Mutating a nanobody against a Clostridium tetratricopeptide repeat protein

The surface this binder covers is a helical patch on a tetratricopeptide repeat protein from Clostridium, with hydrophobic, polar and charged side chains lying close together. The binder is a nanobody of 114 residues. All structures and outcomes here are computed, and none has been checked by experiment.

Target sequence, possibly one domain of the protein: MFEIIERDLEDILKEKIKSCNFAIENIDSLESIKHMDKVYLSRAQFRLTLIKEFNYDDTYEEVLKDVEEALKINPNNLNGQKLKVEVEELLKNS

Starting nanobody: QVQLVESGGGLVQVGGSLRLSCVVSGSISRNYDIGWYRQAPGKRREMVADISQFGFPIYAGSVKGRFTISRDNAKKTSYLQMNNVKPEDTGVYYCRLDSGKGYWGQGTQVTVSS

Folding the sequences together gives this model.
């Protein structure tokens, strides 16, 4: 059961990242620039989960770049600030 | 202990609307994604929509423009608004929560009749 659940989550995360990629690649046609901080943070968290739980080759630097893009859009995003601290800690220990 | 309870399923006519709810109970932070999946008889369970912990929604192509996912973190509830339903939307709709582990609800039946 866990194997099925774990494999489902991995596939789900990959599909979610594709949706984030599409939104980021089409940013000029999006309704609100405010929502783009959420897109970058979502991609950062999906990538981070793939690295930590599924041993993916993405780097913590790539995750940090997404968090930093989110904070450029909305510096007051508390979730972004918290995620930045977490990723910086992981980089320091890698 | 995390539990998910779906409600709002039932019979709906083609072109009609229906709203599903998923209530999350138990000891959990807001650091979870929550989504809606459906399974028709004889078919695999498929993702319908997901909303990230940050509020970014994702939709399957087959429902984009017709369905809307939302979440109310204060009520620990996700909603799936189903508009302009089609016969192929018939199935059991499951709520799923992802927080490092996946949790499933028991499902709610949606039947689209012509």
């Amino acid at each position: 059961m866990f194997e099925i659940i774990e494999r489902d989550l991995e596939d789900i995360l990959k599909e979610k990242i594709k949706s984030c990629n599409f939104a980021i690649e089409n940013i000029d046609s999006l309704e609100s620039i405010k929502h783009m901080d959420k897109v970058y943070l979502s991609r950062a968290q999906f990538r981070l989960t793939l690295i930590k739980e599924f041993n993916y080759d993405d780097t913590y630097e790539e995750v940090l770049k997404d968090v930093e893009e989110a904070l450029k859009i909305n510096p007051n995003n508390l979730n972004g600030q918290k995620l930045k601290v977490e990723v910086e800690e992981l980089l320091k220990n890698s | 202990q995390v539990q998910l309870v779906e409600s709002g399923g039932g019979l709906v006519q083609v072109g009609g609307s229906l709203r599903l709810s998923c209530v999350v109970s138990g000891s959990i932070s807001r650091n979870y994604d929550i989504g809606w999946y459906r399974q028709a008889p004889g078919k695999r369970r498929e993702m319908v929509a997901d909303i990230s912990q940050f509020g970014f929604p994702i939709y399957a192509g087959s429902v984009k423009g017709r369905f809307t996912i939302s979440r109310d973190n204060a009520k620990k509830t996700s909603y799936l608004q189903m508009n302009n339903v089609k016969p192929e939307d018939t199935g059991v709709y499951y709520c799923r929560l992802d927080s490092g582990k996946g949790y499933w609800g028991q499902g709610t039946q949606v039947t689209v009749s012509s």

Numbering runs sequentially along each chain and follows no antibody scheme. Each round mutates the best design so far, called the parent, and is compared with it. Mutations are always in the nanobody.

Round 1 makes Gln53His in CDR2, and our model estimates that it sharply diminishes binding. The parent's Gln53 only grazes the target's Gln45, yet with histidine the nanobody cannot be placed reliably. So light a contact does not explain so large a drop, though a rigid ring may fit this loop poorly.

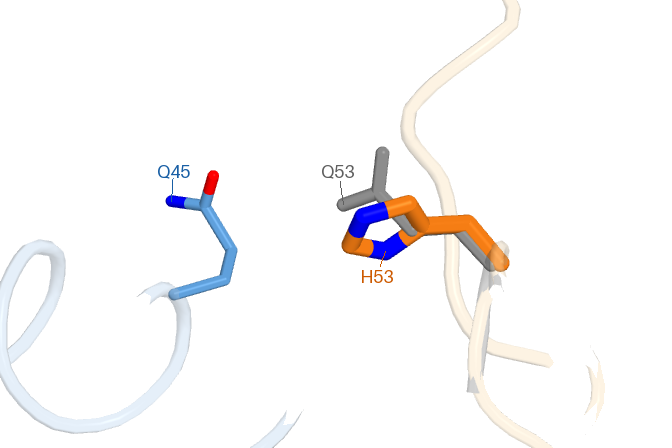
Gln53His laid onto the parent's pose near the target's Gln45, with the old side chain gray, the new one orange and target residues blue. Here and below, any dashes link polar atoms that lie close in one sampled model; the text follows the consensus of the predictions, so the two can differ.

Round 2 pairs Phe54Asp in CDR2 with Lys101Leu in CDR3. With these, the binder is predicted to bind far less avidly. Phe54 rests against the target's Leu41, Ser42, Gln45 and Asn79, while Lys101 has no lasting contact. The variant finds no dependable pose. Trading a broad nonpolar ring for a small charged group is the likelier cause, but the pair cannot be separated.

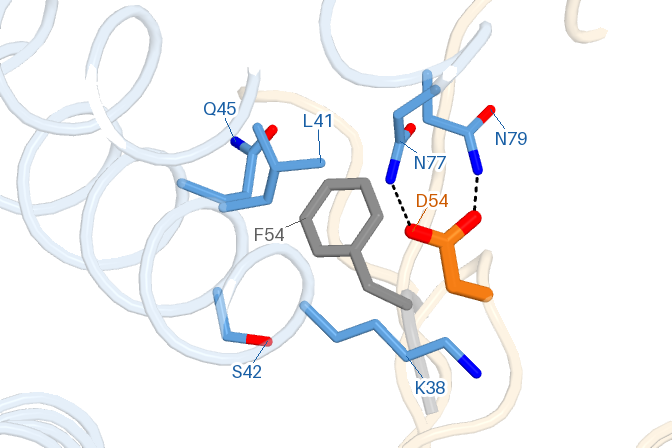
Phe54Asp among the target's Leu41, Ser42, Gln45 and Asn79.

Round 3 tries Phe54His and Lys101Phe at the same positions. Relative to the parent, they seem to strongly disfavor complex formation in the model. Again no convincing complex emerges. Histidine keeps a ring at 54, but a smaller, more polar one that may cover the target's Leu41 less well. The new phenylalanine at 101 could also contribute.

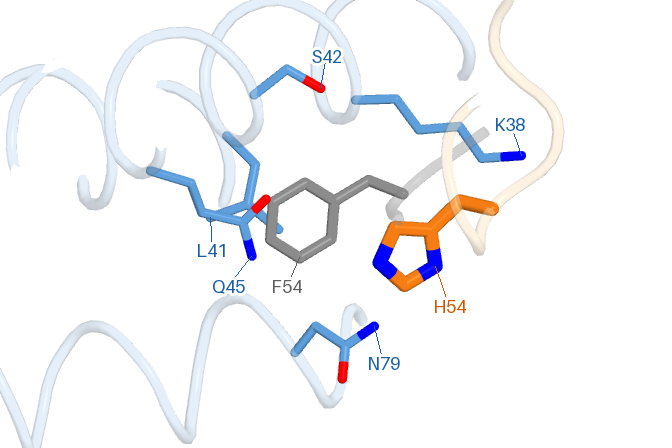
Phe54His beside the target's Leu41, Ser42, Gln45 and Asn79.

Round 4 combines Gly55Asp and Phe56Leu, both in CDR2, and the prediction is that this variant should come out ahead of the parent. Phe56 spans the target's Cys20, Ala23, Lys38, Val39 and Ser42. Leu56 keeps only Lys38 and Val39, and the nanobody shifts its pose. Asp55, like the glycine, just brushes the target's Lys38, so no salt bridge accounts for the gain. Perhaps less bulk lets the loop settle more comfortably. Both mutations go into the new parent.

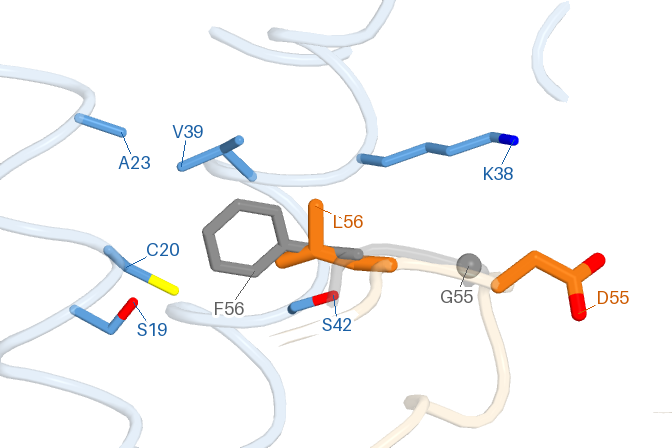
Gly55Asp and Phe56Leu with the target's Cys20, Ala23, Lys38, Val39 and Ser42.

Round 5 makes Ser52Thr in CDR2. Given this mutation, the variant is expected to surpass the parent in binding. Ser52 hydrogen bonds to the target's Ser42. Threonine keeps that bond and also nestles against Ser42 and the target's Phe46, so its extra methyl group probably adds nonpolar contact while the hydroxyl does the same job. Elsewhere, the nanobody's Trp104 reaches the target's Ile12, and its Ile58 leaves the target's Ser19. Thr52 is carried forward.

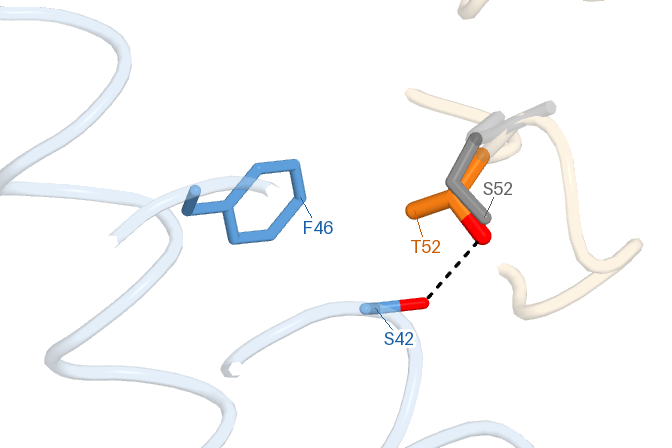
Ser52Thr next to the target's Ser42 and Phe46.

Round 6 brings Thr52Arg and Phe54Tyr to CDR2, and our model estimates a large loss of binding. Thr52 sits against the target's Ser42 and Phe46, and Phe54 now touches the target's Lys38 as well as its earlier partners. The variant has no trustworthy pose. A long, charged arginine may not fit where threonine does, and tyrosine's hydroxyl needs room and a partner. Either could be responsible.

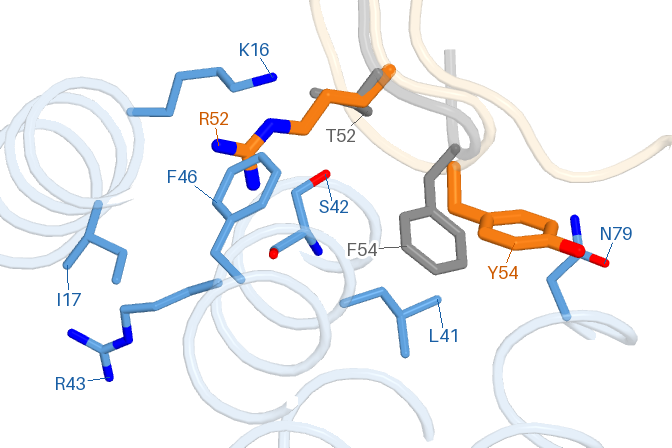
Thr52Arg and Phe54Tyr laid onto the parent's pose, near the target's Lys16, Leu41, Ser42 and Phe46.

Round 7 changes CDR3 with Lys101Arg and Gly102Met, and the prediction is that the binder may well bind less avidly. Neither original residue holds on to the target, and Arg101 does not either. Met102 does reach the target's Ile5 and Leu9, but the nanobody's Arg96 also comes close to the target's Lys16. Repulsion between those positive charges, or the loss of glycine's flexibility, could outweigh the added hydrophobic contact.

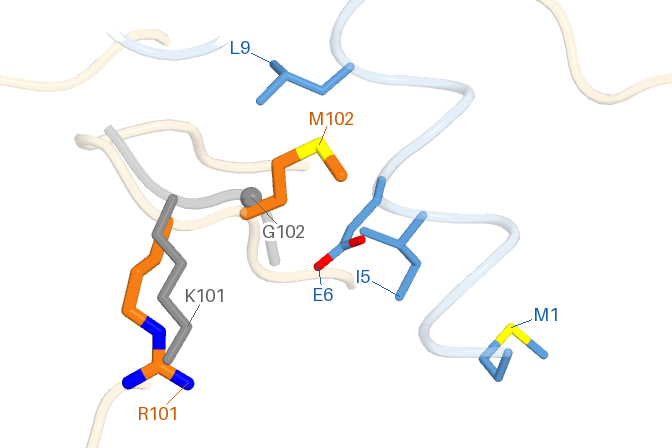
Lys101Arg and Gly102Met near the target's Ile5 and Leu9.

Round 8 joins Asp33Gln in CDR1 with Asp50Glu in CDR2. Compared with the parent, the pair is predicted to heavily disfavor complex formation. Both aspartates form salt bridges with the target's Lys16. Glu50 preserves its bridge, but neutral Gln33 only skims Lys16 and the target's Phe46. The pose moves, the nanobody's Tyr37 gains a hydrogen bond to Lys16, and its Arg96 loses the target's Ile12. The missing charge is a plausible cause, though the longer glutamate may also displace the nanobody.

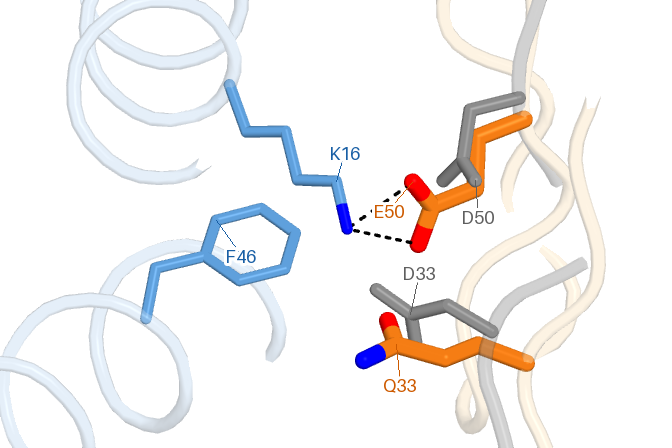
Asp33Gln and Asp50Glu around the target's Lys16 and Phe46.

Round 9 introduces Phe54Gly in CDR2 and Gly102Trp in CDR3, and by prediction this variant should finish far behind the parent. Glycine has no side chain to replace the ring lying across the target's Leu41 and its neighbors, while tryptophan adds bulk where there was no steady contact. The model cannot settle on a pose, and either change might be why.

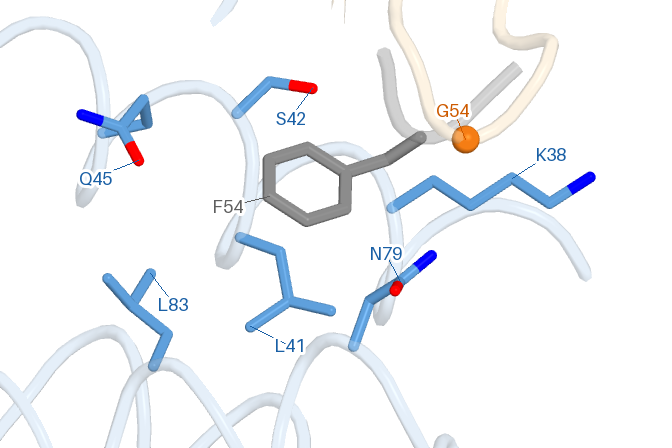
Phe54Gly laid onto the parent's pose, facing the target's Leu41, Ser42, Gln45 and Asn79.

Round 10 makes Leu56Ala and Pro57Leu in CDR2. Given these, the variant is expected to outdo the parent in binding. Alanine still meets the target's Lys38 and Val39, and neither proline nor leucine at 57 keeps a contact. The gains lie elsewhere. The nanobody's framework Met47 forms a backbone hydrogen bond with the target's Glu15 and leans on its Ser19, while the nanobody's Ile58 gives up Phe46 and returns to Ser19. A smaller side chain, a backbone freed from proline, or both may let this region seat better. The pair joins the parent.

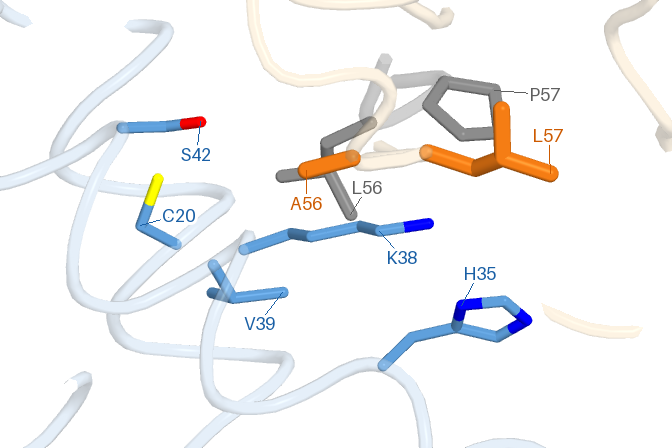
Leu56Ala and Pro57Leu near the target's His35, Lys38 and Val39.

Round 11 makes Ile58Asp in CDR2, and our model estimates that binding falls steeply. Ile58 lies against the target's Lys16, Ser19 and Cys20, and with aspartate no credible pose remains. An acid near a lysine can look attractive, but lysine also has a long hydrocarbon stem. This spot probably needs nonpolar cover for that stem and for Cys20.

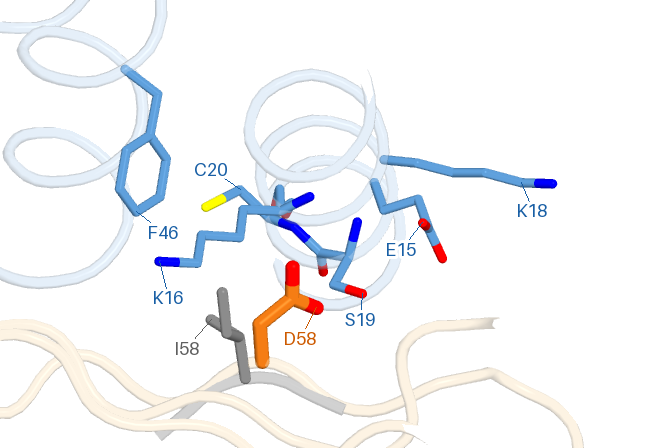
Ile58Asp laid onto the parent's pose, by the target's Lys16, Ser19 and Cys20.

Round 12 makes Arg30Thr in CDR1, with which the binder is predicted to bind much as before. Neither side chain has a sustained contact with the target, which likely explains why size and charge matter little here. The parent keeps Arg30.

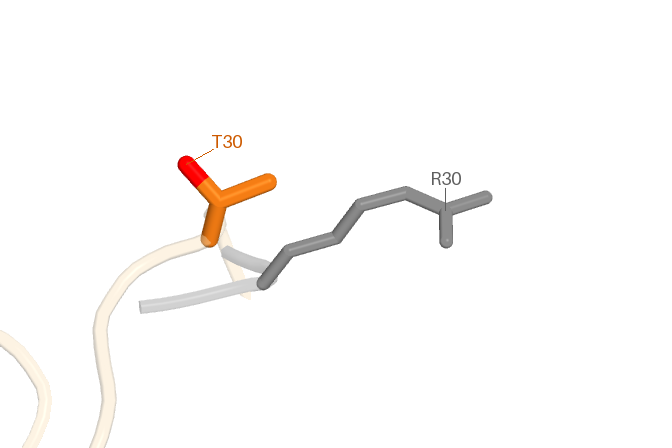
Arg30Thr, with no target residue close enough to be drawn.

Round 13 combines Asp33Asn in CDR1 with Phe54Asp in CDR2. Relative to the parent, they appear in the model to disfavor complex formation. Asparagine resembles aspartate without the charge, and the salt bridge to the target's Lys16 fades to a glancing touch. Asp54 keeps contact with the target's Leu41 and hydrogen bonds to its Asn79, but loses Ser42 and Gln45. A pose survives, unlike in round 2, so aspartate at 54 does not always abolish it. The new bond apparently fails to offset the combined losses.

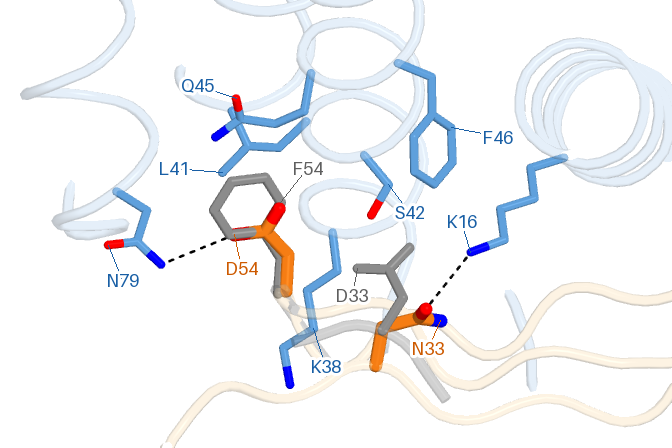
Asp33Asn and Phe54Asp with the target's Lys16, Leu41, Ser42, Gln45 and Asn79.

Round 14 pairs Ile58Thr in CDR2 with Arg96Lys in CDR3, and this variant is computed to come out behind the parent. Thr58 retains the target's Ser19 and Cys20 but no longer reaches its Lys16. Lys96 meets the target's Ile12 as arginine does, and the nanobody's Leu57 gains a backbone hydrogen bond to the target's His35. Together with round 11, this suggests a cost to making 58 shorter and more polar, although Lys96 may share the blame.

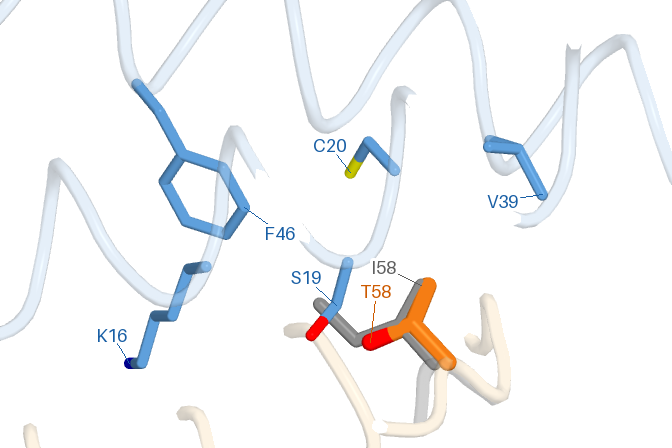
Ile58Thr beside the target's Lys16, Ser19 and Cys20.

Round 15 makes Arg96His in CDR3, and the variant is expected to roughly equal the parent in binding. Histidine takes over the contact with the target's Ile12, which seems not to require a positive charge. The nanobody's Asp98 loses a salt bridge to the target's Lys16 at no evident net cost. Arg96 stays.

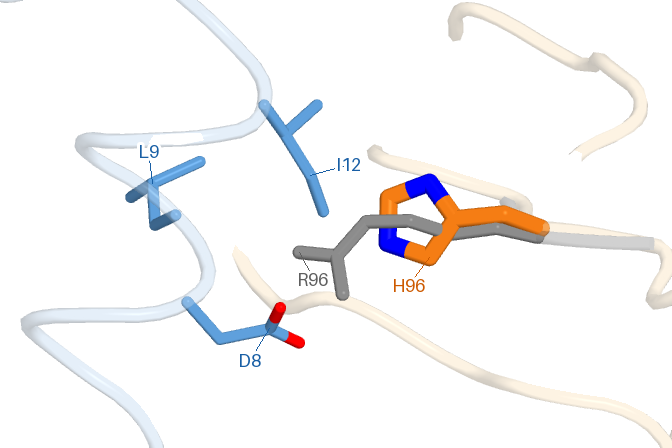
Arg96His near the target's Asp8, Leu9 and Ile12.

Round 16 makes Phe54Ile and Ala56Phe in CDR2, and our model estimates that they greatly weaken binding. The parent's contacts, from Phe54 to the target's Leu41, Ser42, Gln45 and Asn79 and from Ala56 to its Lys38 and Val39, give way to an uncertain pose. Isoleucine is hydrophobic, but its branched shape may not replace a flat ring. The starting design accommodates Phe56, so any crowding there would depend on the other changes.

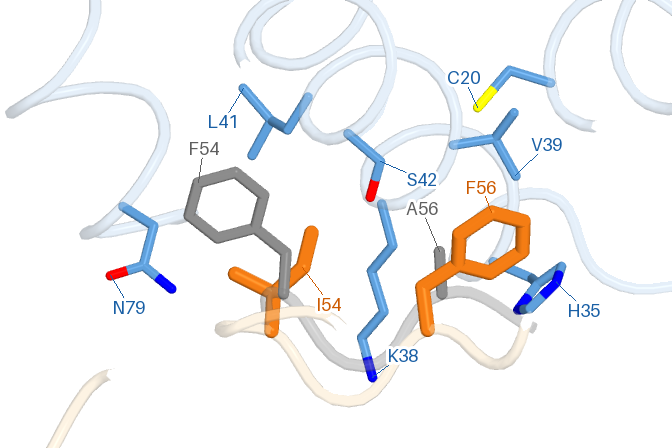
Phe54Ile and Ala56Phe with the target's Lys38, Val39, Leu41, Ser42 and Asn79.

The best design overall is the one from round 10. It differs from the start by Ser52Thr, Gly55Asp, Phe56Ala and Pro57Leu, all in CDR2, and is predicted to bind far better, with a confidently modelled interface.

Final nanobody: QVQLVESGGGLVQVGGSLRLSCVVSGSISRNYDIGWYRQAPGKRREMVADITQFDALIYAGSVKGRFTISRDNAKKTSYLQMNNVKPEDTGVYYCRLDSGKGYWGQGTQVTVSS

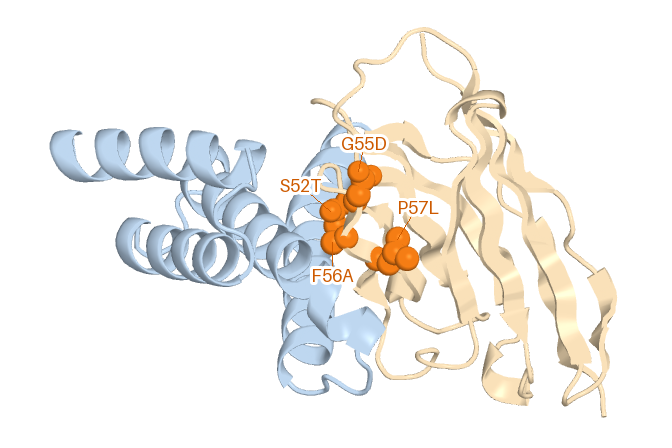
The final complex, with the target pale blue, the nanobody pale orange and the side chains that differ from the start as orange spheres.

For this target, the predictions favor a binder that surrounds Lys16 with acidic side chains and nonpolar cover. The nanobody's Asp33, Asp50 and Asp98 supply the charge, with Asp98 apparently dispensable, and Ile58 covers Lys16, Ser19 and Cys20. At binder position 52 they favor threonine, which bonds to the target's Ser42 and touches its Phe46. At 54 they favor phenylalanine across the target's Leu41, Ser42, Gln45 and Asn79. Every replacement there fares worse, though always alongside another mutation. A small residue suffices at 56, facing the target's Lys38 and Val39, and the gains there come together with Asp55 and Leu57.

The rest of the modelled interface relies heavily on the framework. The nanobody's Tyr37 and Trp104 join Arg96 of CDR3 on the target's Ile12, Arg45 and Trp104 engage its Asp8, Met47 bonds to its Glu15, and Lys64 rests on its Phe22. Of these positions, only 96 is varied.

The predictions argue most directly against histidine at binder position 53 and aspartate at 58. On the weaker evidence of paired mutations, they also discourage losing the charge at 33 or the phenylalanine at 54, putting arginine at 52, and adding bulk at 102.